Researcher: A phenylalanine on a short helix marks the site on this target, an SCP2 domain-containing protein from an unclassified Chloroflexota bacterium. The binder is a helical minibinder of 73 residues.

Target: MAEELTIEELMKRMPKAFLPEKAQGVEAVIQFHFTGGEAGDWYAAIAGGACSVDRGRRDNPTLAVTVDEQDWISIIGGKLNAMSAFAEQRLKLKGDLGLAMKMMGYFKL

Starting binder: MVDDLEEGYKQLLGIIDDKEYKKKFRKLYKKHMKKLKKLEKTDLKAADKEFSEAAADLMKFAVDYVKAKRANQ

Predicted starting complex, target first:
């Protein structure tokens, strides 16, 4: 069930869900600040048609995302629309909002 | 860029249920989309910048709408 999934599991799945054909020429770092639990900071790096994910912080990310762990699980599980969450300020974004809008299509959900 | 803006617009439009806000939102989208389509054919760097501005404008409009809706509750 969705409650059994951890942020670590979801983030590690991110490279496998990545659709290179949707992100041609994209070079970006997306910084995640997860709240409401112990997941902490993670980043995703997109370059050369690949996506990698690790714990930690990167300087000057293209886009920074702050989101509660349960909200993120709900977004990935299809229970909460990402744009709705942003409009309601449950998903907080800083940086390149154009990337934020485009990245919805970079991953198979 | 055009497909991404259209998809983002459709998702954000679904949040807006007030007829006057929808009309303003659709007008904002059409203005940006017209400019984006022209630039995409002539200047890809300018098109990328316009896309980022359009995304920011549309997303900010949706946030402002939700804030206004909550202020009336």
């Amino acid at each position: 069930m969705a409650e059994e999934l951890t942020i670590e599991e979801l983030m590690k799945r991110m490279p496998k869900a990545f659709l290179p054909e949707k992100a041609q020429g994209v070079e970006a770092v997306i910084q995640f600040h997860f709240t409401g639990g112990e997941a902490g900071d993670w980043y995703a790096a997109i370059a050369g048609g690949a996506c990698s994910v690790d714990r930690g912080r990167r300087d000057n990310p293209t886009l920074a995302v702050t989101v509660d762990e349960q909200d993120w699980i709900s977004i990935i599980g299809g229970k909460l629309n990402a744009m709705s969450a942003f409009a309601e300020q449950r998903l907080k974004l800083k940086g390149d909002l154009g990337l934020a809008m485009k990245m919805m299509g970079y991953f198979k959900l | 860029m055009v497909d991404d803006l259209e998809e983002g617009y459709k998702q954000l439009l679904g949040i807006i249920d007030d007829k006057e806000y929808k009309k303003k939102f659709r007008k904002l989208y059409k203005k940006h989309m017209k400019k984006l389509k022209k630039l995409e054919k002539t200047d890809l760097k300018a098109a990328d910048k316009e896309f980022s501005e359009a995304a920011a404008d549309l997303m900010k409009f949706a946030v402002d709408y939700v804030k206004a809706k909550r202020a009336n509750q």

How do they meet?

Modeller: All structures and outcomes here are predictions, with no binding measurements behind them. That phenylalanine, F86, shares a greasy patch with the target's M83, L97 and M101, and binder M59 touches all four. It sits on the binder's third helix, which runs from target K102 at one end of the site to E88 at the other. The first helix adds contacts alongside.

Researcher: Is A55->K an upgrade?

Modeller: No, it is predicted to be a large downgrade. Binder A55, on the third helix, rests against target M101, and with lysine there is no reliable docked arrangement. A long, charged side chain probably fits poorly where a methyl group meets methionine.

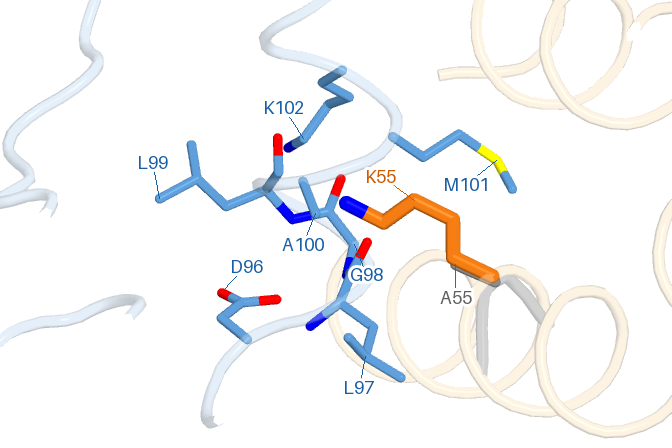
A55->K laid onto the earlier design's pose near target L97, G98 and M101, with the old side chain gray, the new one orange and target residues blue. In every panel, a dashed line is a polar contact in that particular model; some don't hold up in repeat predictions, and the text doesn't count them.

Researcher: Does A55->H make this a better binder?

Modeller: No, a far worse one in the prediction. Alanine's contact with M101 again gives way to an uncertain placement. Histidine is usually neutral, so bulk may be a problem even without charge.

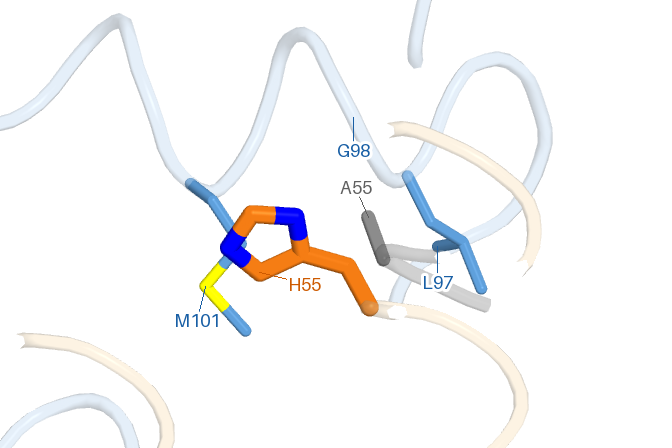
A55->H with target L97, G98 and M101.

Researcher: Describe the change in predicted affinity from S52->K with M59->I.

Modeller: Predicted affinity falls sharply. Binder S52 grazes target D96 and G98, and lysine only grazes D96, forming no salt bridge. Isoleucine at 59 keeps F86 and M101 but loses M83 and L97. Its shorter, branched shape may not span the patch as flexible methionine does, though either mutation could be responsible.

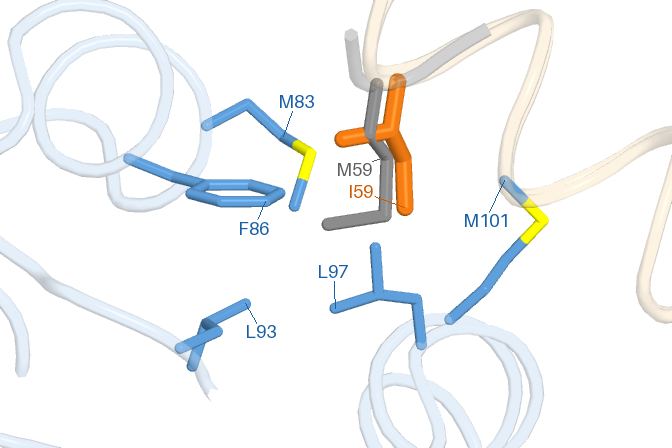
M59->I with target M83, F86, L97 and M101.

Researcher: Is F51->E with V66->M an upgrade?

Modeller: No, a large predicted downgrade. Binder F51 lies against target G98 and K102, while V66, far along the same helix, meets A87. The mutant cannot be placed with confidence. It swaps a ring for a charge and lengthens a compact side chain, and this pair cannot separate the two effects.

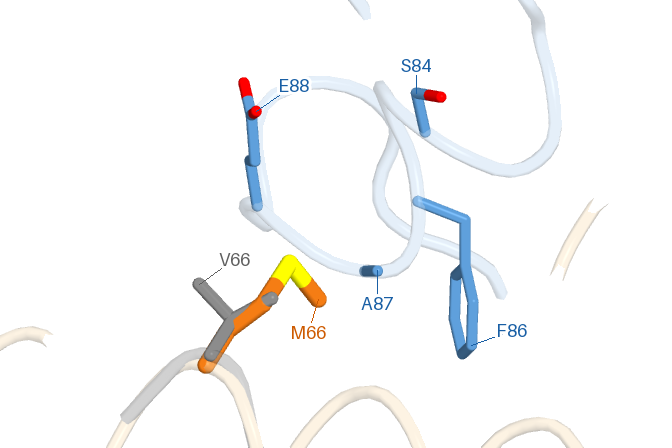
V66->M laid onto the earlier design's pose near target F86, A87 and E88.

Researcher: Do D4->S and R70->P make a better binder?

Modeller: No, the prediction is a worse one. D4, on the binder's first helix, leans on target K102, whereas serine only brushes K102 and M101. Binder R70 meets target E88, but proline holds no lasting contact. Losing two complementary charges could matter, as could proline's tendency to disrupt a helix.

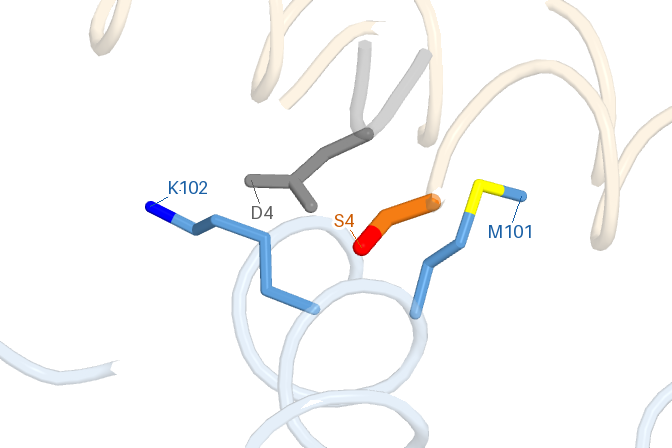
D4->S with target M101 and K102.

Researcher: What does R70->K do to predicted affinity?

Modeller: It holds about steady. Lysine keeps the positive charge but scarcely reaches E88. Elsewhere, binder S52 gains a hydrogen bond to D96 and M59 loses its contact with M83. Close packing on E88 seems dispensable.

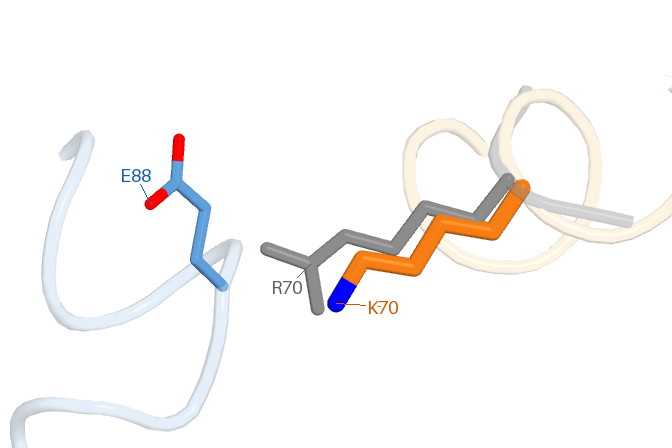
R70->K with target E88.

Researcher: Is V63->T an upgrade?

Modeller: No, more of a predicted sidegrade. Valine, on the binder's third helix, touches target F86 and Q89, while threonine touches F86 and A87. The two have similar shapes, and the position apparently tolerates a hydroxyl group.

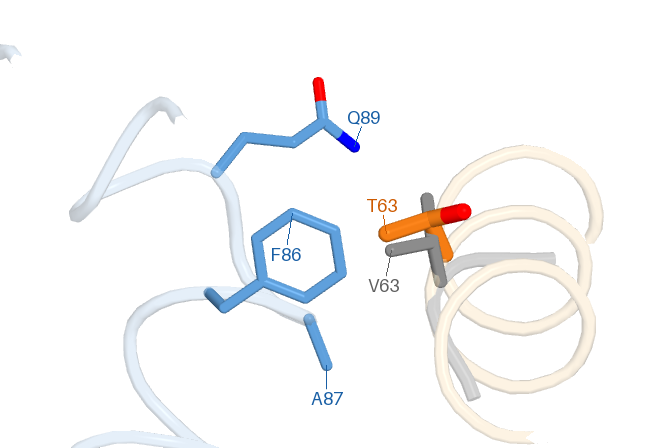
V63->T with target F86, A87 and Q89.

Researcher: Does V63->Y make a better binder?

Modeller: Yes, it does in the prediction, and this mutant becomes the best design so far. Tyrosine meets the same F86 and Q89 as valine. Its ring may cover them more fully, but the contacts alone don't explain the gain.

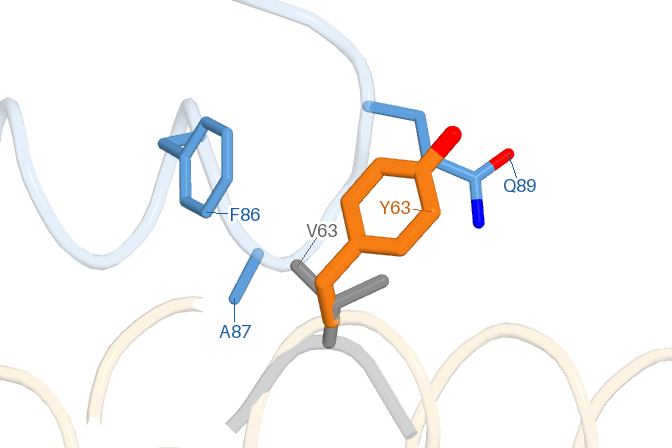
V63->Y with target F86, A87 and Q89.

Researcher: On that design, how does A55->W change predicted affinity?

Modeller: Predicted affinity drops steeply. Alanine's contact with M101 is replaced by another unreliable docking. Charged, polar and now large hydrophobic side chains all fare badly here, which suggests that the helix lies too close to the target to admit them.

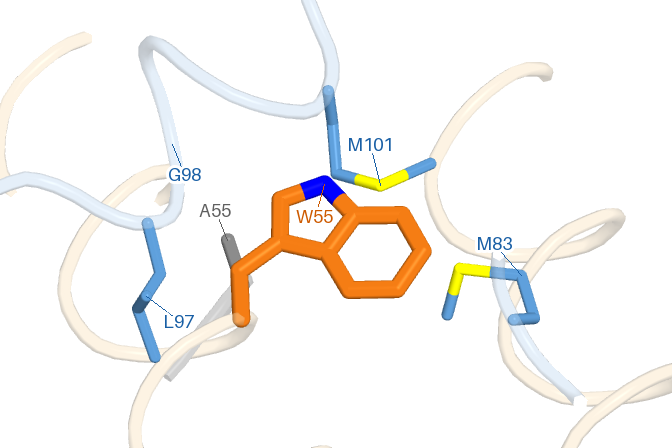
A55->W with target M83, L97, G98 and M101.

Researcher: Is Q11->F with K67->Y an upgrade?

Modeller: No, a predicted downgrade. In the best design so far, Q11 on the first helix hydrogen-bonds to target N81 and packs against both N81 and M83. Phenylalanine cannot make that bond and retains only the packing on N81. Tyrosine at 67 settles against target Q89, which lysine merely skims. The losses at 11 may outweigh that gain, but neither mutation is isolated.

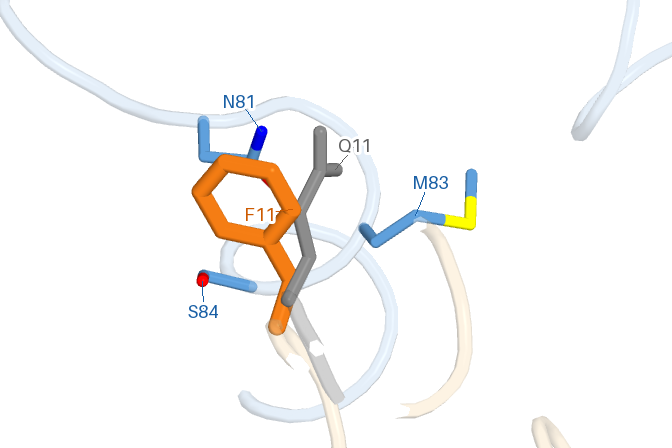
Q11->F with target N81, M83 and S84.

Researcher: Does F51->E alone make a better binder?

Modeller: No, a much worse one by prediction. The binder's ring covers target G98, M101 and K102, while glutamate hardly touches even K102, despite their opposite charges. A new hydrogen bond from binder S52 to K102 does not compensate. Glycine has no side chain, so it probably leaves a flat spot that suits a ring. This mutation could account for the earlier loss alongside V66->M.

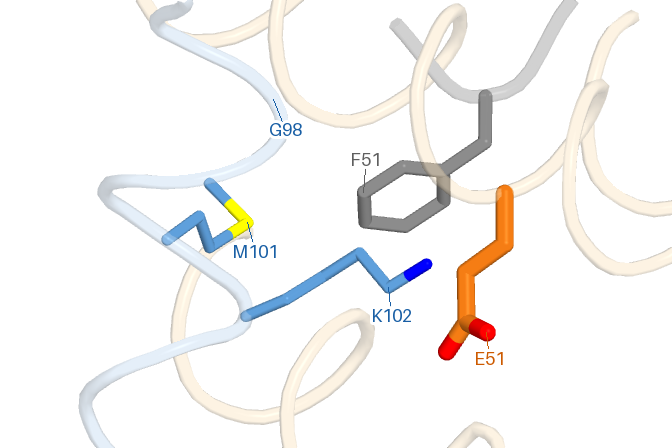
F51->E with target G98, M101 and K102.

Researcher: Describe the change in predicted affinity from K60->Y.

Modeller: Predicted affinity rises, and Y60 joins Y63 in the best design so far. Lysine, next to binder M59, only grazes target L97, whereas tyrosine packs against both L97 and F86. The ring likely buries more of the hydrophobic patch.

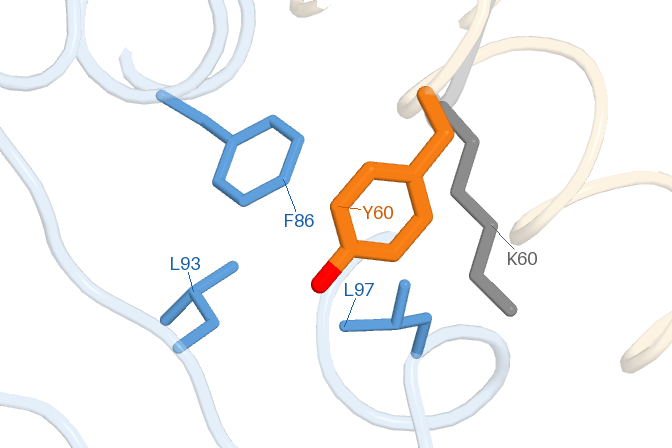
K60->Y with target F86, L93 and L97.

Researcher: Is A62->P with Y63->V an upgrade?

Modeller: No, a sidegrade in the prediction, so neither is kept. Proline brushes target A87 as alanine does, and valine meets F86, A87 and Q89 as tyrosine does. Binder Q11 loses N81 and M83, while I15 gains M83, A55 gains L97 and M59 gains A100. Those shifts may offset giving up the tyrosine, or it may matter less with Y60 present.

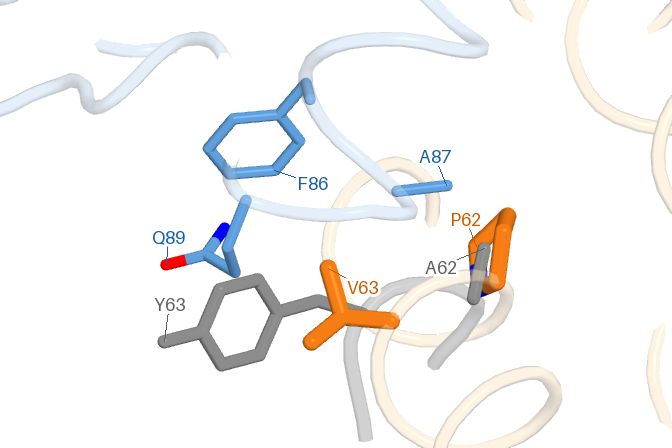
Y63->V and A62->P with target F86, A87 and Q89.

Researcher: Do L5->F and Y63->Q make a better binder?

Modeller: Yes, they do in the prediction, and both enter the best design so far. Position 5, on the first helix, only skims target M101 with either side chain. Glutamine at 63 keeps the packing on F86, A87 and Q89 and adds a hydrogen bond to the F86 backbone. Binder K67 also comes to rest on Q89. The new bond is a plausible cause, although F5 may contribute.

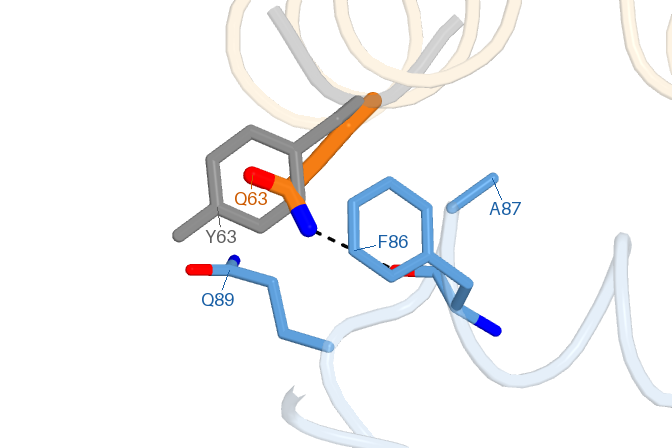
Y63->Q with target F86, A87 and Q89.

Researcher: What does R70->K do to predicted affinity on this design?

Modeller: It stays about level, and arginine is retained. Here R70 packs on target E88 and hydrogen-bonds to its backbone, while lysine makes only glancing contact. Even that bond seems to add little, perhaps because water competes at the rim of the interface.

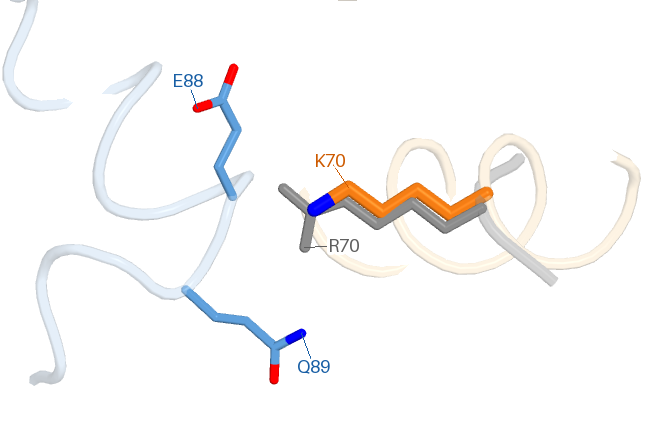
R70->K with target E88 and Q89.

Researcher: Is A56->L with K67->R an upgrade?

Modeller: No, it is predicted to be a downgrade. Leucine at binder position 56 meets target L97, as alanine does. Arginine keeps lysine's packing on Q89 and adds a hydrogen bond to it. The contacts don't account for the decline. Leucine might crowd the helix beside A55, but that is a guess.

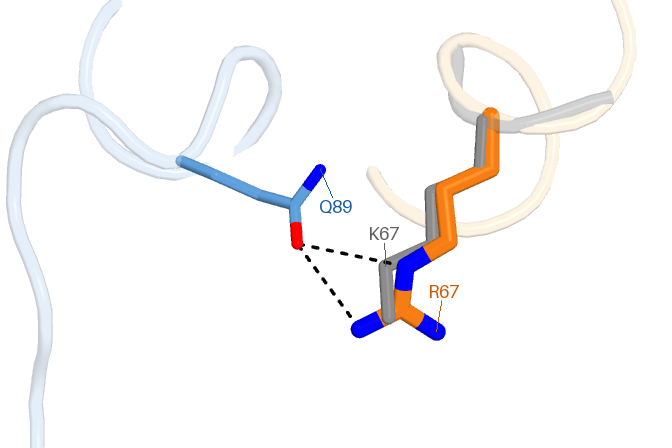
K67->R with target Q89.

Researcher: Which design is best overall?

Modeller: The one carrying L5->F, K60->Y and V63->Q, the last reached by way of tyrosine. It is predicted to bind far better than the start, and its interface is modelled with confidence.

Final binder: MVDDFEEGYKQLLGIIDDKEYKKKFRKLYKKHMKKLKKLEKTDLKAADKEFSEAAADLMYFAQDYVKAKRANQ

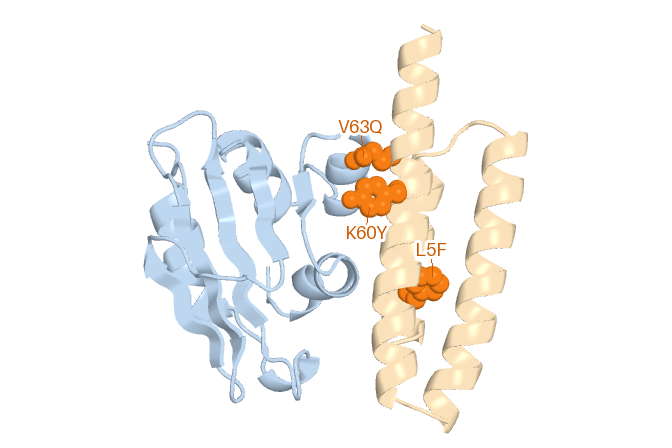
The whole final complex, with the target pale blue, the binder pale orange and side chains that differ from the start as orange spheres.

Researcher: What does this target want from a binder?

Modeller: The predictions favor hydrophobic cover for the target's M83, F86, L97 and M101. On the binder, that means an aromatic ring at 51 over G98, a small alanine at 55 against M101, and tyrosine at 60 on F86 and L97. They also favor a flexible methionine at 59 and glutamines at 11 and 63, bonding to N81 and the F86 backbone, though that evidence comes from paired mutations. Position 70 accepts arginine or lysine.

The clearest things to avoid are bulk at 55 and glutamate at 51. Isoleucine at 59, leucine at 56 and proline at 70 are suspect, but each appears only alongside another mutation.